Student: How does a binder hold on to a surface where greasy side chains lie among acids, bases and exposed backbone? That is the problem at this site on DNA protection during starvation protein 1, from Bacillota.

The target sequence is MEKLIEQLNAYMANLAVLHRKLQNYHWNVTGPQFFTLHAKLEEYYTHVNEGIDVVAEEILKLQGEPLGTMASYLKIATLKEAENKKISADAVVKSVIADFTTMKKQICDIKAAADAANVYEVSTMADDFIAEYSKAIWMLRQSQE

The starting minibinder is MAFEDMSFRQQKEEILDAAFLAYVHAKKNGVDPDVLDRLHRAIHRIYLALRRIEREIARRAHR

The two are predicted to dock like this:
Amino acid sequence: MEKLIEQLNAYMANLAVLHRKLQNYHWNVTGPQFFTLHAKLEEYYTHVNEGIDVVAEEILKLQGEPLGTMASYLKIATLKEAENKKISADAVVKSVIADFTTMKKQICDIKAAADAANVYEVSTMADDFIAEYSKAIWMLRQSQE
Amino acid sequence: MAFEDMSFRQQKEEILDAAFLAYVHAKKNGVDPDVLDRLHRAIHRIYLALRRIEREIARRAHR
């Protein structure tokens, strides 16, 4: 149980970094796909932000302590923050696909640990995240083809 | 879930997903650049309108 709580906190730290990163991209994306990506990035950071609360509440239900400071998140997150500057649409799409792929792998590992521990509620939560990453990756790949 | 049973935010997202794919497919199929630009700008107007409606719904829920 403590290992699952540790995995959930590491995942939540990445969600926090990703939330800031997607919103930074929402402000800074440039190029011919600006209007479509601007809207899409808002959808993504909104869902990621809601995901933070979902994960934190699952940690609490497991009688764990969710991390709640930006310093804590930055200390353990594996995702890299965006820079404070303009970024091309192509670079945004590549970056977001890579990060969603990383997040999908991480939550798949959490699902496997939850299943092994018979923590069905965490497994169901993980399924929801997996479905969203899969759809988002697919949609963003359409814009590259 | 049927479209009419979705929350407004879900409906907005479904509309914008469809618009995103329509734009991408038009671009891949070599649609005239002027038509692509008009489509791109129309998608932006739709996004702003839906966002405004969503914010108005949220304001009225907190009145």

Tutor: It meets that mixed surface with two helices. Every structure and outcome here comes from computation, and none has been confirmed by experiment.

Student: What does the binder mutation H40V do?

Tutor: His40, in the second helix, hydrogen-bonds to the target backbone at Pro32 and Phe35 and rests against Gln33 and Phe35. The mutant is predicted to bind about as well, so the start remains the working design. Valine keeps only the Phe35 contact, suggesting that histidine's hydrogen bonds add little.

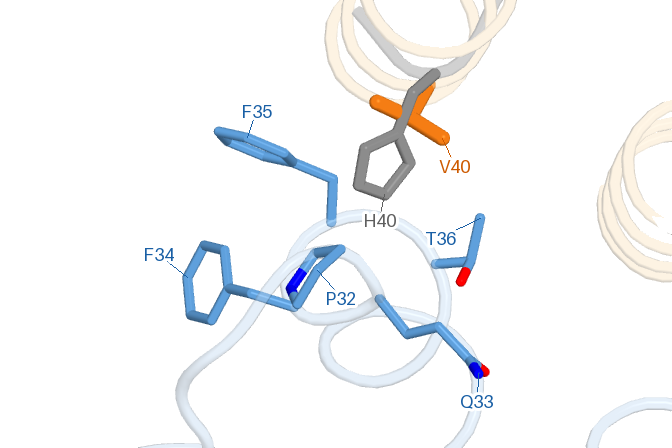
H40V near target Pro32 through Thr36, with the old side chain gray, the new one orange and target residues blue. Throughout, dashed lines are the polar contacts of just the one model drawn; the text follows the consensus of the predictions, so the two can differ.

Student: And L21V with Y23P, in the first helix?

Tutor: Leu21 lies against target Trp138, Met139 and Gln142, and Tyr23 against target Thr36. This design is predicted to bind far worse. It has no reliable placement to read contacts from. Proline may disrupt the helix, though the shorter valine could also matter.

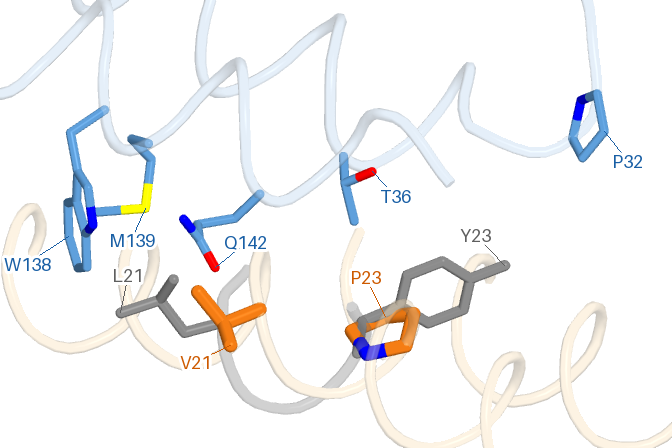
L21V and Y23P with target Thr36, Trp138, Met139 and Gln142.

Student: What about E13N with H44W?

Tutor: Glu13 touches target Glu43, despite their like charges, and hydrogen-bonds to target His47. His44 leans on target Phe35. The pair is predicted to bind much worse. Asparagine keeps the hydrogen bond and tryptophan adds target His38, so the contacts don't explain the drop.

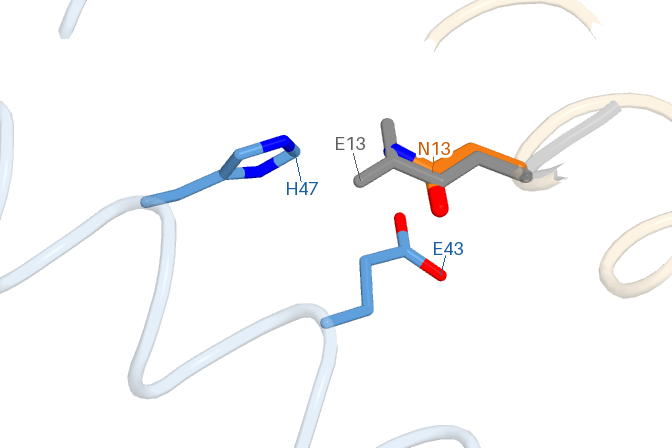
E13N beside target Glu43 and His47.

Student: Suppose E13S comes with Y23I?

Tutor: These replace the glutamate at target Glu43 and His47 and the tyrosine at target Thr36. Far worse binding is predicted. The new side chains only graze Glu43 and Thr36, and binder Lys12 loses its salt bridge to target Glu42. Either replacement may be too short.

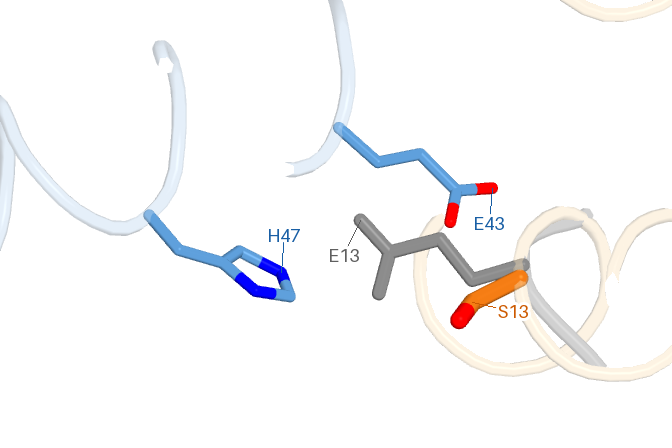
E13S with target Glu43 and His47.

Student: What happens with F20N alone?

Tutor: Phe20, in the first helix, nestles among target Thr36, Lys40, Met139 and Ser143. With asparagine, the design is predicted to bind far worse, and its position on the target becomes uncertain. A small polar amide probably cannot replace a ring that covers methionine and lysine's hydrocarbon stem.

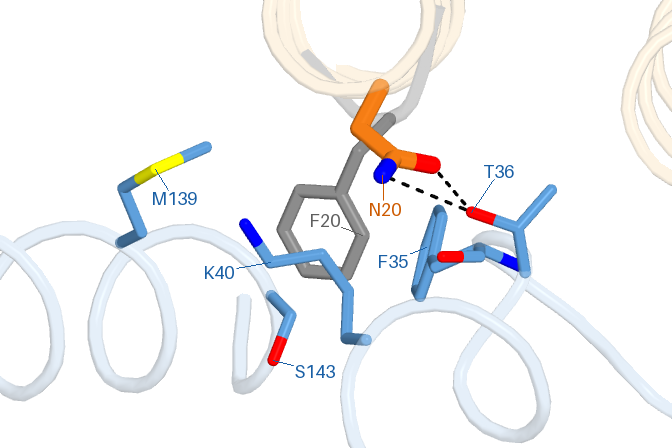
F20N among target Thr36, Lys40, Met139 and Ser143.

Student: And F20Q together with V24H?

Tutor: Besides that ring, this changes Val24, which touches target Gln142 and Ser143. Predicted binding is again much worse, with no trustworthy arrangement of the complex. Losing the ring could be enough, so the histidine's effect is unknown.

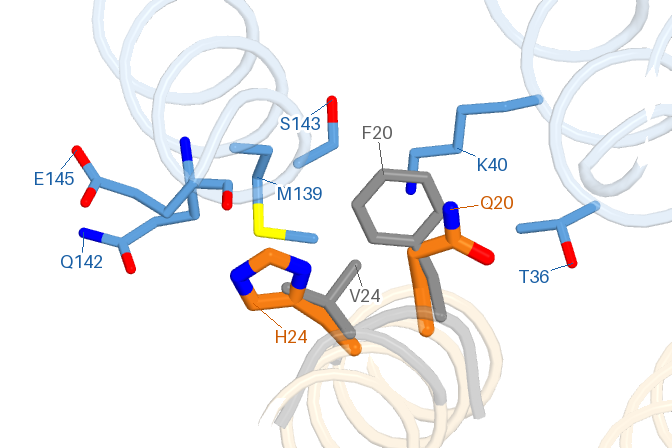
F20Q and V24H near target Thr36, Lys40, Met139, Gln142 and Ser143.

Student: How does L21I fare?

Tutor: Leu21 spans target Trp138, Met139 and Gln142, and the design with its isomer is predicted to bind worse. Isoleucine keeps the first two but misses Gln142. Branching close to the backbone probably fits this patch less well.

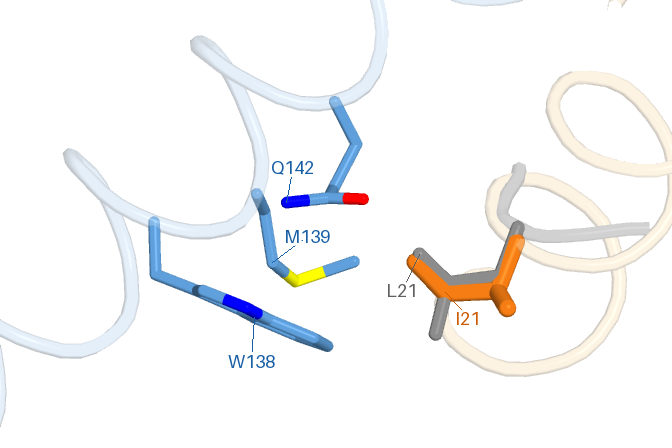
L21I against target Trp138, Met139 and Gln142.

Student: What of R9A with E13D?

Tutor: Arg9, in the first helix, forms a salt bridge with target Glu50, while Glu13 bonds to target His47. Together the mutations are predicted to make binding far worse. Aspartate keeps the hydrogen bond, but the Glu50 bridge goes, as does binder Lys12's bridge to target Glu42. Those losses may outweigh a new bridge from binder Glu14 to target Lys135.

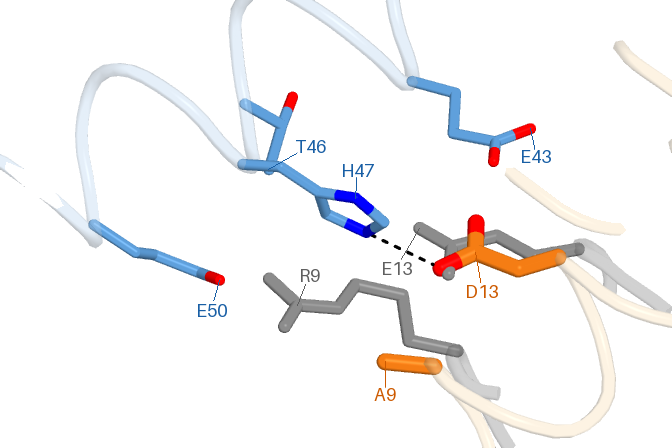
R9A and E13D with target Glu43, His47 and Glu50.

Student: And Y23M with H40D?

Tutor: Tyr23 touches target Thr36, and His40 bonds to the target backbone at Pro32 and Phe35. This combination is predicted to bind better and becomes the working design. Met23 meets target Gln33, while Asp40 hydrogen-bonds to the target backbone at Phe34, Phe35 and Thr36, and to Thr36's side chain. A carboxylate suits the free backbone NH groups where a helix begins, which may explain the gain, although neither mutation is isolated.

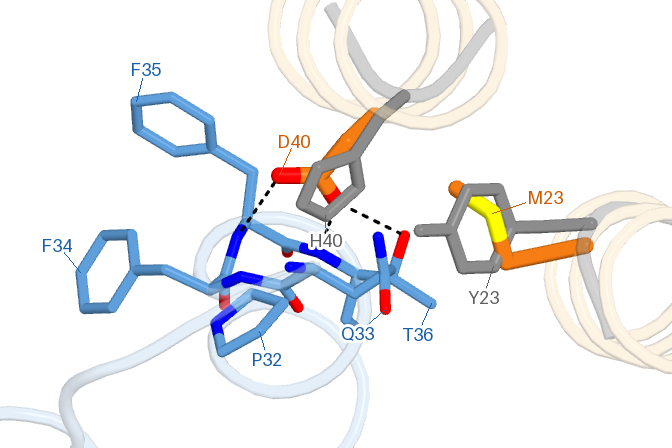
Y23M and H40D beside target Pro32 through Thr36.

Student: From there, what do F20V and D40L do?

Tutor: They replace the ring between target Thr36 and Met139 and the backbone-bonding aspartate. The result is predicted to bind far worse. Val20 falls short of target Ser143, and Leu40 touches target Thr36 without hydrogen bonds. Both losses plausibly contribute.

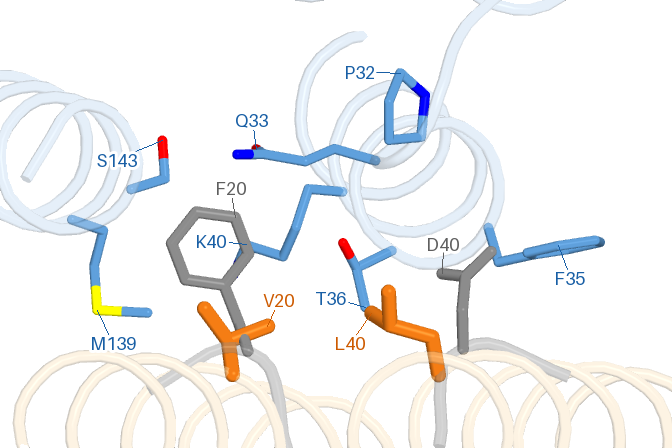
F20V and D40L with target Phe35, Thr36, Lys40, Met139 and Ser143.

Student: How about L21K with D40E?

Tutor: Leu21 now covers target Trp138 and Met139, and Asp40 holds the start of the target helix. The prediction is for much worse binding. Lys21 keeps both neighbours but brings charge to a greasy patch, and the longer Glu40 loses the bond to target Phe34. Either could be responsible.

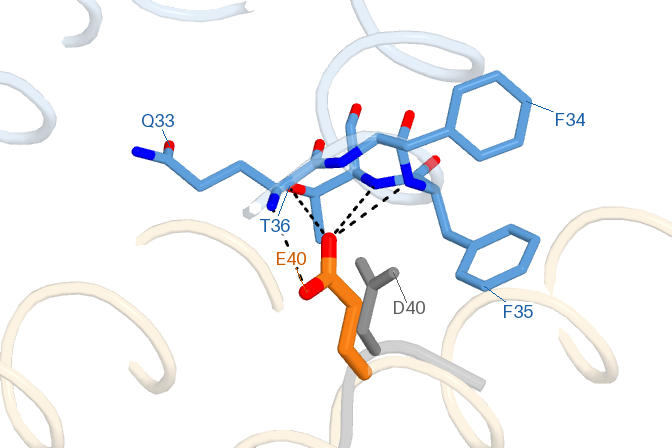
D40E near target Gln33, Phe34, Phe35 and Thr36.

Student: And F20L with D40G?

Tutor: Phe20 reaches from target Thr36 to Ser143, and Asp40 bonds to target Phe34 through Thr36. This design is also predicted to bind far worse. Leu20 retains only target Lys40, and Gly40 just brushes target Phe35. Greasiness alone may not substitute for the ring, though the lost hydrogen bonds cloud that reading.

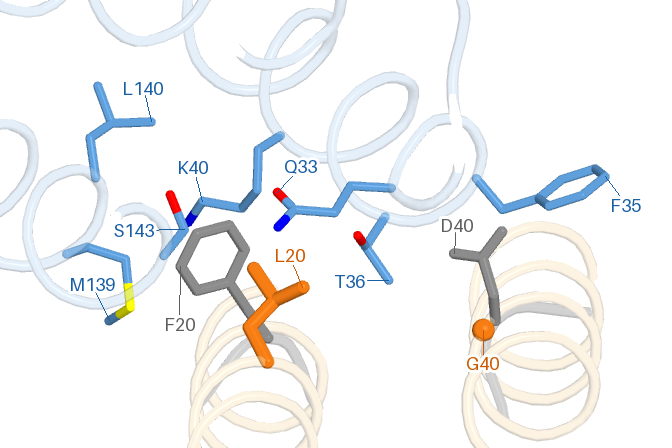
F20L and D40G among target Phe35, Thr36, Lys40 and Met139.

Student: What does E13D do by itself?

Tutor: Glu13 sits against target Glu43 and bonds to target His47. Predicted binding is essentially unchanged, and the working design keeps glutamate. Aspartate makes the same contacts, so either acid seems to serve here.

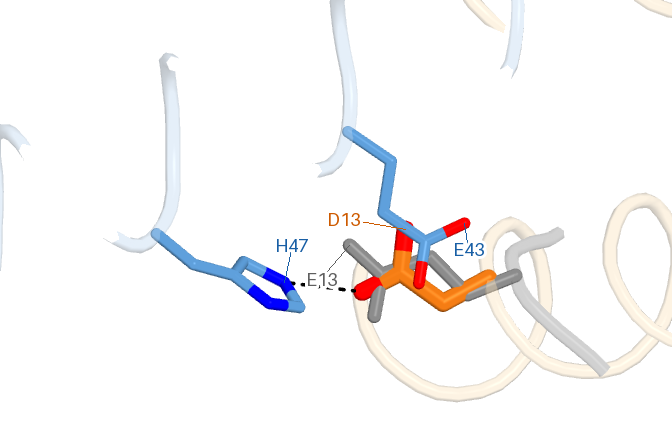
E13D next to target Glu43 and His47.

Student: What about R9I with D17S?

Tutor: Arg9 pairs with target Glu50. Asp17, also in the binder's first helix, pairs with target Lys40 and Lys135 near the acidic Glu43. The mutant is predicted to bind about equally well and is not carried forward. Those bridges vanish, but Ser17 hydrogen-bonds to target Lys40 and binder Lys12 regains target Glu42. These contacts, with less repulsion from Glu43, may compensate.

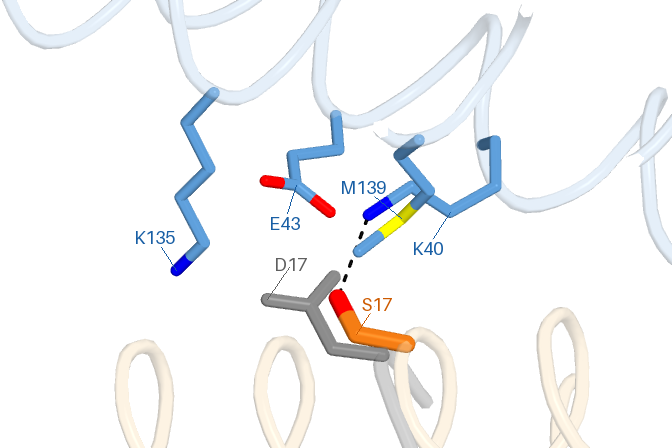
D17S with target Lys40, Glu43, Lys135 and Met139.

Student: And R9N with H44R?

Tutor: Arg9 bridges to target Glu50, and His44 rests on target Phe35. This pair is predicted to bind worse. Asn9 makes no lasting contact, Arg44 stays on Phe35, and binder Ile43 leaves target Thr36. Since the previous design tolerates losing the bridge, the long arginine may be the burden, but that is uncertain.

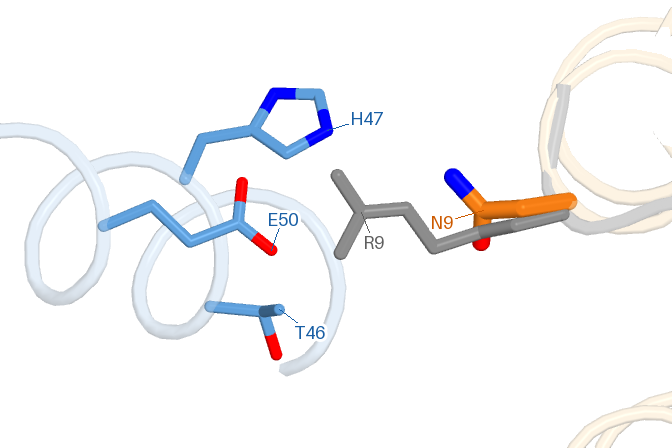
R9N near target Thr46, His47 and Glu50.

Student: How does F20R with L21I compare?

Tutor: Phe20 sits among target Thr36, Lys40, Met139 and Ser143, and Leu21 on target Trp138 and Met139. This design is predicted to bind far worse than the working design. Arg20 turns to target Thr36 and Leu37, and Ile21 keeps only Met139, probably leaving the greasy patch poorly covered.

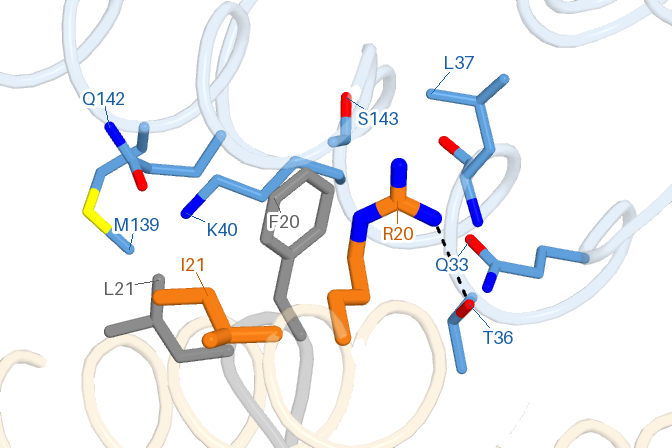
F20R and L21I with target Thr36, Leu37, Lys40 and Met139.

Student: What does H44G do?

Tutor: It removes the side chain resting on target Phe35. The mutant is predicted to bind better and becomes the working design. Glycine hardly reaches Phe35. Binder Tyr47 regains target His38, while binder Arg41 and Ile43 lose their contacts with target Phe35 and Thr36. Less bulk may let the second helix settle differently, though the contacts give no clear explanation.

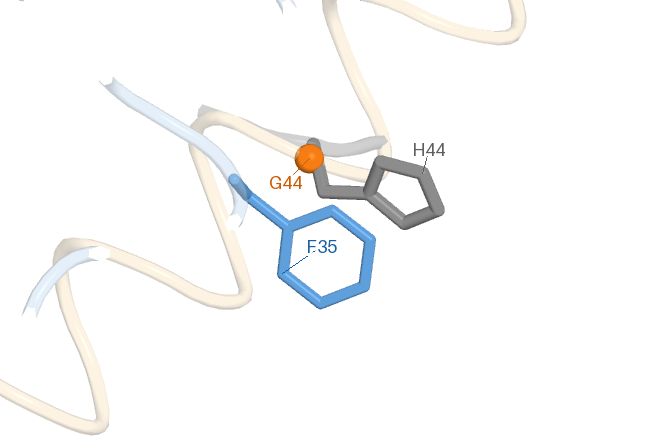
H44G beside target Phe35.

Student: Which design is best overall?

Tutor: The one carrying Y23M, H40D and H44G, which is predicted to bind far better than the start.

Its sequence is MAFEDMSFRQQKEEILDAAFLAMVHAKKNGVDPDVLDRLDRAIGRIYLALRRIEREIARRAHR

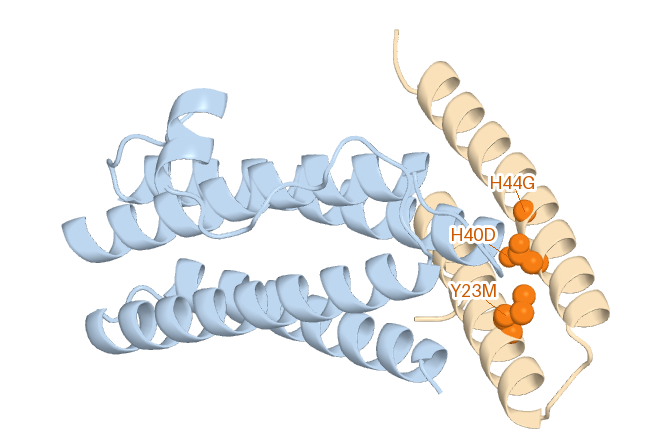
The final complex, with the target pale blue, the binder pale orange and side chains that differ from the start as orange spheres.

Student: What does this target want from a binder?

Tutor: The predictions favor Phe20 between target Thr36, Lys40 and Met139, with Leu21 on target Trp138 and Met139. They favor Asp40 against the target backbone from Phe34 to Thr36, accompanied by binder Met23, and glycine at binder position 44. The salt bridges of binder Arg9 and Asp17 look negotiable in some combinations, and position 13 can take either acid. The things to avoid appear to be smaller or charged replacements for Phe20, branching near the backbone at position 21, and probably bulk at position 44 or proline within the first helix.